# Replacements in a nanobody designed against cysteine dioxygenase

The target was cysteine dioxygenase from Pseudomonadota.

Target sequence: MPTGENEVAFSLKEFVLEARSAAAEEHPVAAVNNLMVQTFADPDAIAAAVRPFGTGDETLYEDEQVSVYWVSFAPHELVPPHNHKMPAFLGVYQGVEINRLYRRARTGSLEEIKQKRLLPGDTLSLGGEGIHAVYAEGDAPSLGLHVYLGSLSTIERELFDSETGESMSFTTENYHKLVRPLD

Starting nanobody sequence: QVQLVESGGGMVQPGGSLRLSCAASGFTFEFSALSWVRRAPGKGPEWVSTITGLEGKTSYADSVKGRFTISRDNAKNTLYLQMNSLKPEDTALYYCTAHVKYLIYGLPVEITYWGQGTQVTVSS

A model of the two together, with the target as the first chain:
Amino acid sequence: MPTGENEVAFSLKEFVLEARSAAAEEHPVAAVNNLMVQTFADPDAIAAAVRPFGTGDETLYEDEQVSVYWVSFAPHELVPPHNHKMPAFLGVYQGVEINRLYRRARTGSLEEIKQKRLLPGDTLSLGGEGIHAVYAEGDAPSLGLHVYLGSLSTIERELFDSETGESMSFTTENYHKLVRPLD
Amino acid sequence: QVQLVESGGGMVQPGGSLRLSCAASGFTFEFSALSWVRRAPGKGPEWVSTITGLEGKTSYADSVKGRFTISRDNAKNTLYLQMNSLKPEDTALYYCTAHVKYLIYGLPVEITYWGQGTQVTVSS
């Protein structure tokens, strides 16, 4: 008797194609969200198919409508508060990822309003003005797949100084001024 | 780390054929654009051919169109160049390159990686 004949291994290429298709649907925010929830329902399948590639994030696909990234966050370095200026959909398949969520107070200060602890299989969506800072909990990186409804590499977006609330353009120079070791 | 290792070069007579291979690791091979670039004696680098990642679209320099075929095997993380109807002017050190896009500190960066090259010599 055949066994397991309906099992389908996760394919990163097919995920990218599905993200592109979802981004082209009539209701792309809902379509991408559904894709993320369905994809990350089996985080072990993702981990088995996607080998770590190095430090940082890799662009898997990008056009004016959608961006897809493989991402890795370090455990001892806080990515400073920032936005995306487009809907962002995050999923974690390995490790533990902490997302600190912020808002701008009426006074102009930056206020941390929540921390989200994402385990393998968890997803998070952020609106275009959503502000978050990110790191991996523990001693191992977190690994994930991200989808953005737009071209992340070309958008003008913001970094924030968590101590002063000052906003600035998201550039390499400004990033280096704001990145912080943890502890 | 990213590694690109070319093989399949050698000596061949005019009109002959060779198939070059490039074994790759350390990046998202199937999503990266890959190219062959050659460097003839005493000359600068010359682009030969590119194959894109997801869609697999190919392009060629005019000097090799119709004679060379670029292909990739994503299951083996291997890039190929089939070279037919070779001419003495094809004599060069052939490099495999990979164009890998990153978000480094949240910003897009494209890094081009090079192998060490494989020598192709076409002579009577």

All structures and binding effects described here were computed rather than measured.

## 1. Y105F

The first step removed the hydroxyl from binder Tyr105 (chains numbered sequentially), a CDR3 residue resting against target Tyr175 and His176. The Y105F variant was predicted to bind about as strongly as the starting design, which remained the template. Phe105 kept both contacts and added packing and a backbone hydrogen bond to target Thr172. The hydroxyl therefore appeared dispensable.

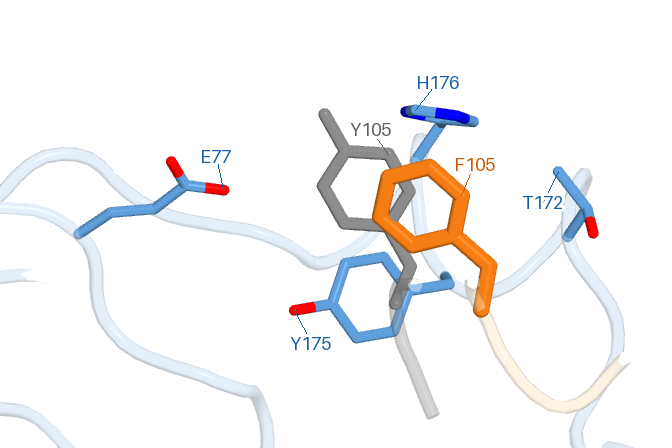
Y105F beside target Thr172, Tyr175 and His176, with the old side chain gray, the new one orange and target residues blue. Only one of the repeated predictions is pictured each time, with dashes for its possible hydrogen bonds; the discussion ignores those that don't recur across predictions.

## 2. L103Y

Tyrosine replaced binder Leu103, which lay against target Tyr69 and Leu152 and shared a main-chain hydrogen bond with Asp57. Computed affinity decreased relative to the template, and the replacement was dropped. No reliable binding pose emerged. A rigid aromatic ring may have fitted this site less well than the smaller, branched leucine.

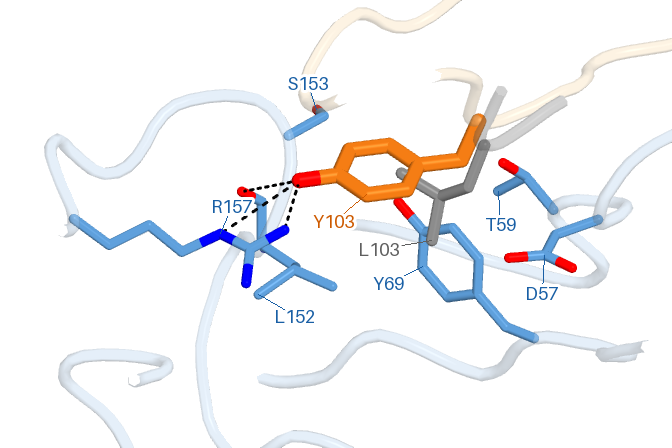
L103Y with target Asp57, Tyr69, Leu152 and Ser153.

## 3. L107E

Binder Leu107, in CDR3, only grazed target Thr172 and was changed to glutamate. Where L107E was made, predicted affinity climbed sharply, and the variant became the template. Glu107 formed hydrogen bonds to both the backbone and the side chain of Thr172. The gain probably came from exchanging an underused hydrophobic group for a carboxylate, which can accept hydrogen bonds from an amide and a hydroxyl together.

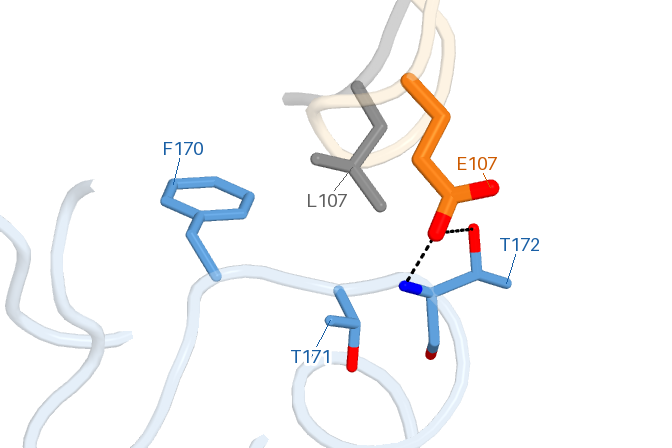
L107E beside target Phe170, Thr171 and Thr172.

## 4. E30R, F31V and G106L

This step altered two binder loops. In CDR1, Glu30 had hydrogen-bonded to the backbone of target Lys13, and Phe31 had nestled among Leu12, Lys13, Val16 and Leu60. In CDR3, Gly106 had made glancing contact with target Arg157 and Phe170. The modelled interaction lost much of its strength against the template, which was retained.

The variant could not be placed with confidence. Valine may have underfilled the phenylalanine's site, arginine may have been repelled by Lys13, or leucine may have crowded CDR3, but these possibilities were not separated.

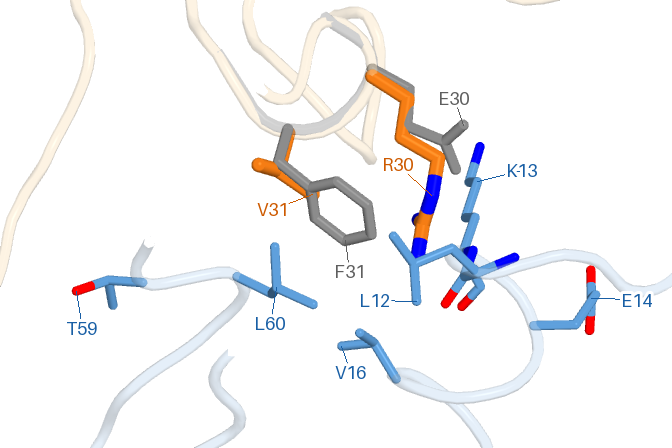
F31V and E30R overlaid on the template's pose, near target Leu12, Lys13, Val16 and Leu60.

## 5. E107H

Histidine replaced binder Glu107, which had held target Thr172 through both backbone and side chain. Relative to the template, E107H made the predicted interaction weaker, so glutamate stayed. His107 leaned on Thr172 and kept the hydrogen bond to its backbone, but the bond to its side chain was lost, plausibly accounting for the decline.

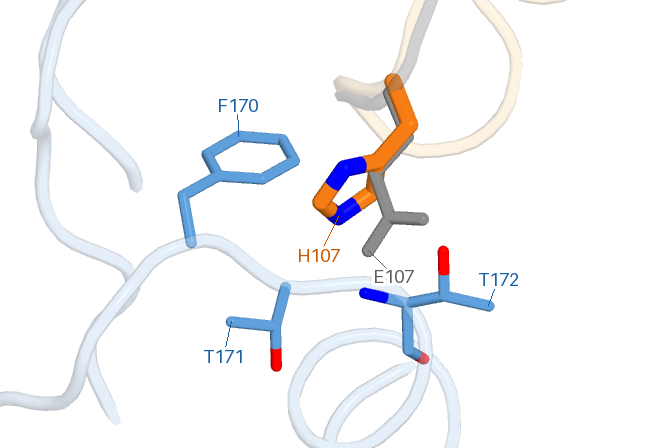
E107H beside target Phe170, Thr171 and Thr172.

## 6. K101E

This replacement reversed the charge of binder Lys101, a CDR3 residue whose backbone paired with that of target Thr59. The binder with K101E was predicted to underperform the template by a wide margin and was set aside. It yielded no dependable pose. A main-chain bond alone did not explain such sensitivity, although added negative charge may have been unwelcome near target Asp57 and Glu58.

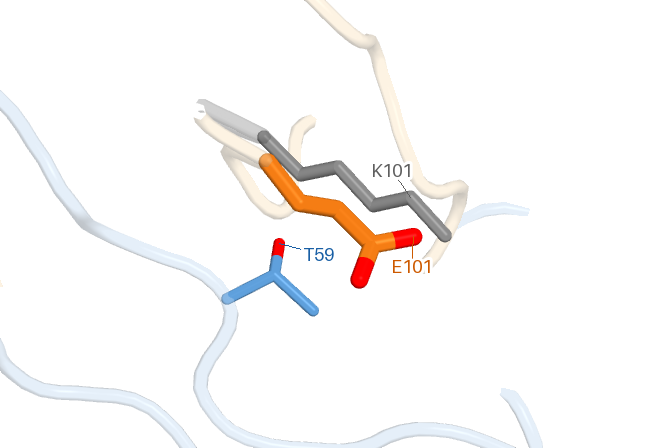
K101E overlaid on the template's pose, beside target Thr59.

## 7. G26Y, Y102D and E107D

Before these replacements, binder Gly26 in CDR1 made main-chain hydrogen bonds with target Pro52 and Gly54. In CDR3, Tyr102 lay against target Glu58, and Glu107 bonded to target Thr172. The variant was expected to bind far less strongly, and the template was kept.

Its contacts could not be assigned reliably. Losing glycine might have strained CDR1, Asp102 might have repelled Glu58, and Asp107 offered a shorter reach, but no single cause was established.

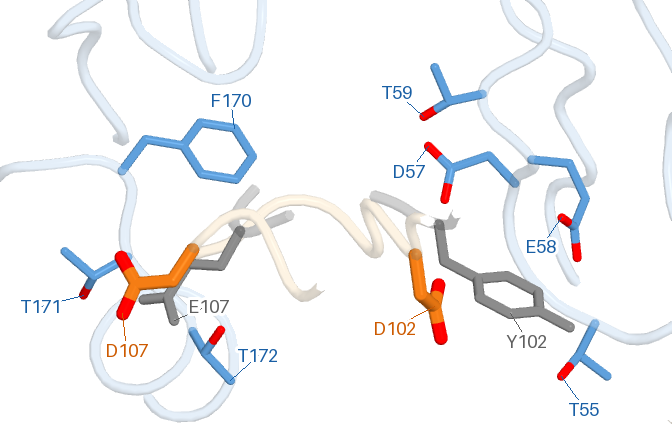
E107D and Y102D with target Asp57, Glu58, Thr171 and Thr172.

## 8. L103F

Phenylalanine replaced binder Leu103, which in the current template touched target Tyr69, Leu152 and Ser153 and paired with the Asp57 backbone. Computed affinity decreased greatly relative to the template, and leucine was retained. The binding geometry was uncertain. Together with step 2, this suggested that the ring, rather than tyrosine's hydroxyl, was the difficulty.

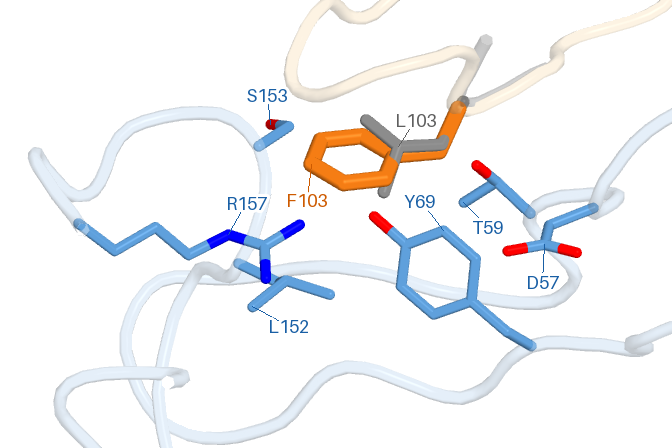
L103F with target Asp57, Tyr69, Leu152 and Ser153.

## 9. E30G, K101Y and Y102H

Binder Glu30 and Lys101 had hydrogen-bonded to the target backbone at Lys13 and Thr59, respectively, while binder Tyr102 had contacted Glu58. Where all three replacements were made, predicted affinity fell steeply, and none was carried forward. No convincing pose was obtained. Loss of Lys101 was shared with step 6 and may have contributed, although the accompanying changes prevented a firm attribution.

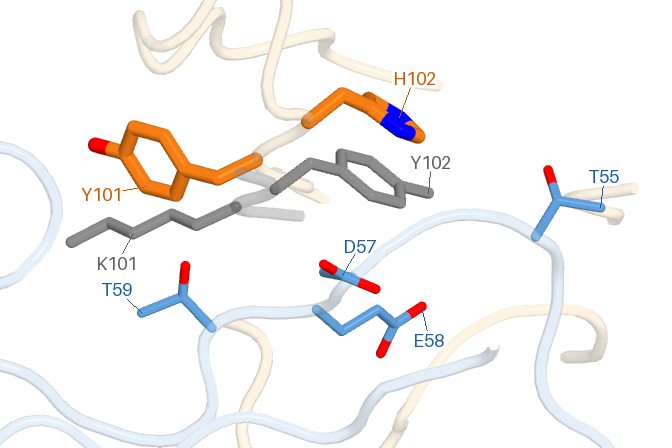
K101Y and Y102H overlaid on the template's pose, near target Thr55, Asp57, Glu58 and Thr59.

## 10. L103W

Tryptophan was substituted for binder Leu103, at its contact with target Asp57, Tyr69, Leu152 and Ser153. The modelled interaction lost a great deal of strength against the template, which stayed unchanged. Like the other aromatic variants here, this one lacked a trustworthy pose. The site seemed to prefer leucine's compact shape, though size alone did not explain why tyrosine had cost less than phenylalanine on an earlier template.

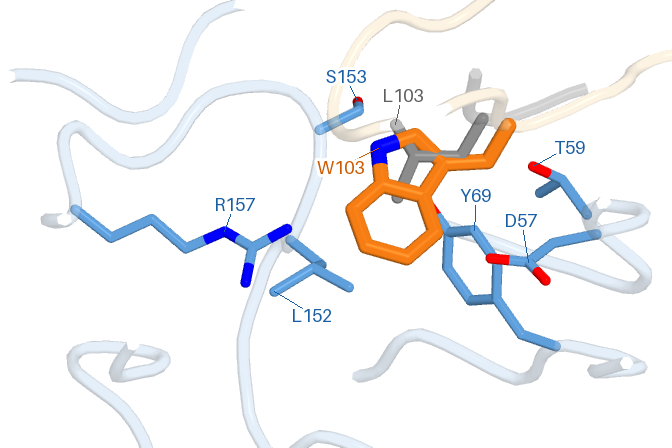
L103W with target Asp57, Tyr69, Leu152 and Ser153.

## 11. V100I, Y102D and E107D

All three replacements fell in CDR3, where Val100 and Tyr102 had rested on target Glu58 and Glu107 had bonded to target Thr172. Relative to the template, they made the predicted interaction much weaker and were discarded. The variant had no well-defined placement. Y102D and E107D had also appeared in step 7, which cast suspicion on one or both without clearing V100I.

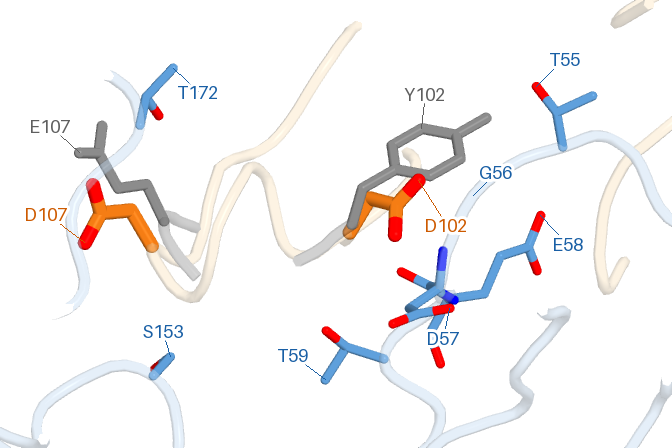
E107D and Y102D overlaid on the template's pose, near target Asp57, Glu58 and Thr172.

## 12. T28R, E30G and Y102K

Binder Thr28, in CDR1, had touched target Phe53, Glu58 and Leu60 and hydrogen-bonded to Glu58 through both backbone and side chain. Binder Glu30 had bonded to the target's Lys13 backbone, and binder Tyr102 had lain against Glu58. The binder with these replacements was predicted to outbind the template by a large margin and became the new template.

Arg28 formed a salt bridge with Glu58, stayed against Phe53 and hydrogen-bonded to the backbone of target Arg51. Lys102 bonded to the backbone of target Thr55, whereas Gly30 made no persistent contact. Elsewhere, binder Glu107 gained packing against target Thr171. Adding two positive charges and removing a negative one probably suited the acidic surface around Asp57 and Glu58, but the gain could be credited only to the combination.

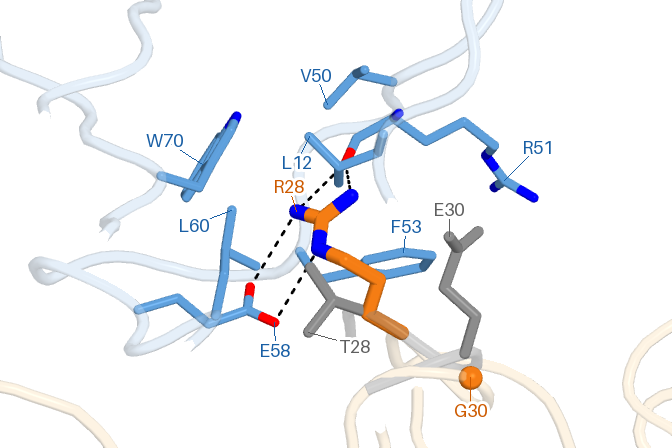
T28R and E30G with target Leu12, Arg51, Phe53, Glu58 and Leu60.

## 13. Y105H

Histidine replaced binder Tyr105, which now sat against target Thr172, Tyr175 and His176. The Y105H variant was expected to bind about as strongly as the template, which was left as it was. His105 kept the first two contacts but lost His176. As in step 1, a different ring seemed sufficient to cover this helical surface.

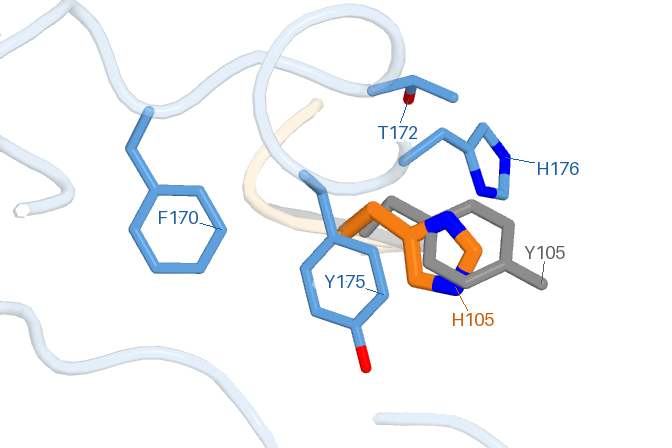
Y105H beside target Phe170, Thr172, Tyr175 and His176.

## 14. R28Q, F31L and E107D

Binder Arg28 had engaged target Arg51, Phe53 and Glu58, while binder Phe31 had covered Leu12, Lys13, Val16 and Leu60. The third replaced residue, Glu107, had held target Thr171 and Thr172. Computed affinity decreased markedly relative to the template, and the variant was not adopted.

Gln28 kept the Arg51 backbone bond and touched Leu12, Glu58 and Leu60, but lacked the salt bridge. Leu31 and Asp107 retained their predecessors' partners. Binder Leu54 gained a backbone hydrogen bond to target Lys13 and contact with Arg20, and binder Val100 met Glu58. The missing charge pair was a plausible cause, although the smaller residues at 31 and 107 may also have made the same contacts less effectively.

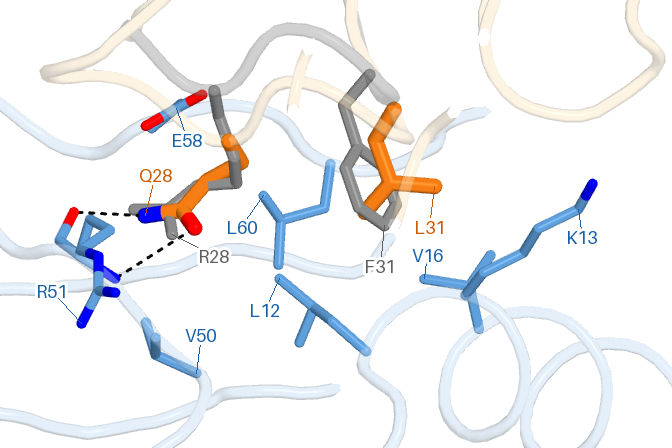
R28Q and F31L with target Leu12, Lys13, Val16, Arg51, Glu58 and Leu60.

## 15. R28M, F31M and L103R

This step replaced binder Arg28, the salt-bridge partner of target Glu58; Phe31, which covered the target patch around Leu12 and Val16; and Leu103, which lay against target Tyr69, Leu152 and Ser153. Where these replacements were made, predicted affinity dropped sharply, and the template was retained.

Met28 packed broadly, reaching target Val50 and Trp70, but lost the salt bridge and the Arg51 bond. Met31 no longer touched Leu12. Arg103 kept the Asp57 backbone pairing and the Tyr69 contact, but left Leu152 and Ser153 and approached the like charge of target Arg157. Binder Lys102 lost its bond to target Thr55, while binder Leu54 gained one to Lys13. Poorer charge matching and lost hydrophobic contacts may both have contributed.

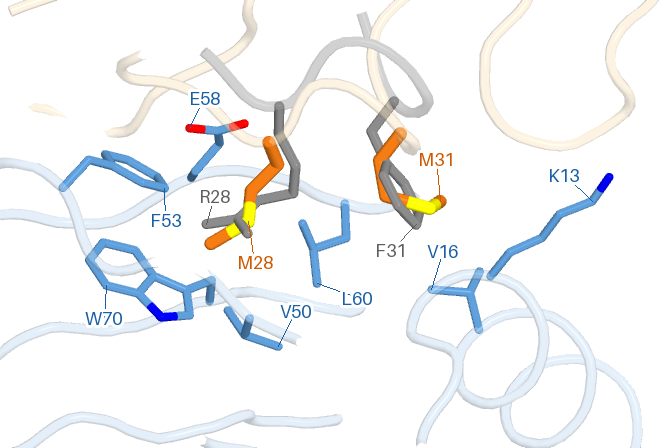
R28M and F31M with target Val16, Val50, Phe53, Glu58, Leu60 and Trp70.

## The resulting design and the target's preferences

The best design was that of step 12. It carried T28R, E30G, Y102K and L107E and was predicted to bind far more strongly than the starting nanobody.

Final sequence: QVQLVESGGGMVQPGGSLRLSCAASGFRFGFSALSWVRRAPGKGPEWVSTITGLEGKTSYADSVKGRFTISRDNAKNTLYLQMNSLKPEDTALYYCTAHVKKLIYGEPVEITYWGQGTQVTVSS

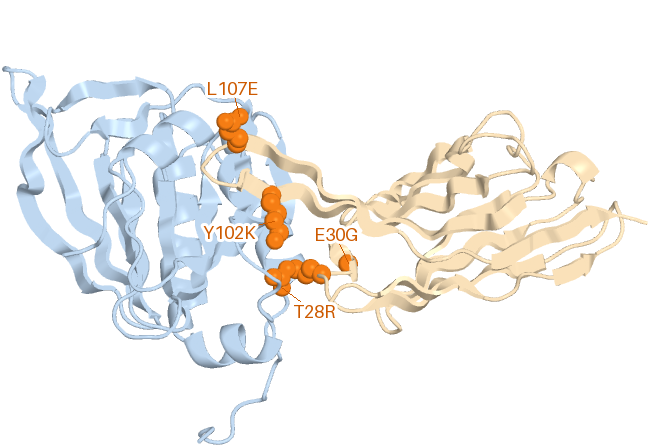
The whole final complex, with the target pale blue, the binder pale orange and side chains that differ from the start as orange spheres.

The predictions favored a binder whose CDR3 backbone, at Lys101 and Leu103, paired with the target strand at Thr59 and Asp57, with positive side chains nearby. Binder Arg28 formed a salt bridge with Glu58 on that strand, and Lys102 reached target Thr55, although their benefit was seen only together with Gly30. The clearest single preference was for glutamate at binder position 107, hydrogen-bonded to target Thr172.

Among the packing positions, the predictions favored leucine at 103 against target Tyr69, Leu152 and Ser153, and accepted tyrosine, phenylalanine or histidine at 105. Binder Phe31 covered target Leu12, Lys13, Val16 and Leu60, but was never varied alone. Three unvaried binder residues completed the confidently modelled interface: Leu54 on target Lys13 and Tyr61, Glu55 in a salt bridge with target Arg20, and Pro108 on target Ser153.

The changes to avoid, on the evidence of single replacements, were aromatic rings at binder position 103, glutamate at 101, and leucine or histidine at 107. Less certainly, because they appeared only in combinations, the predictions also disfavored neutral replacements for Arg28, smaller side chains at 31, arginine at 103, and aspartate at 102 or 107.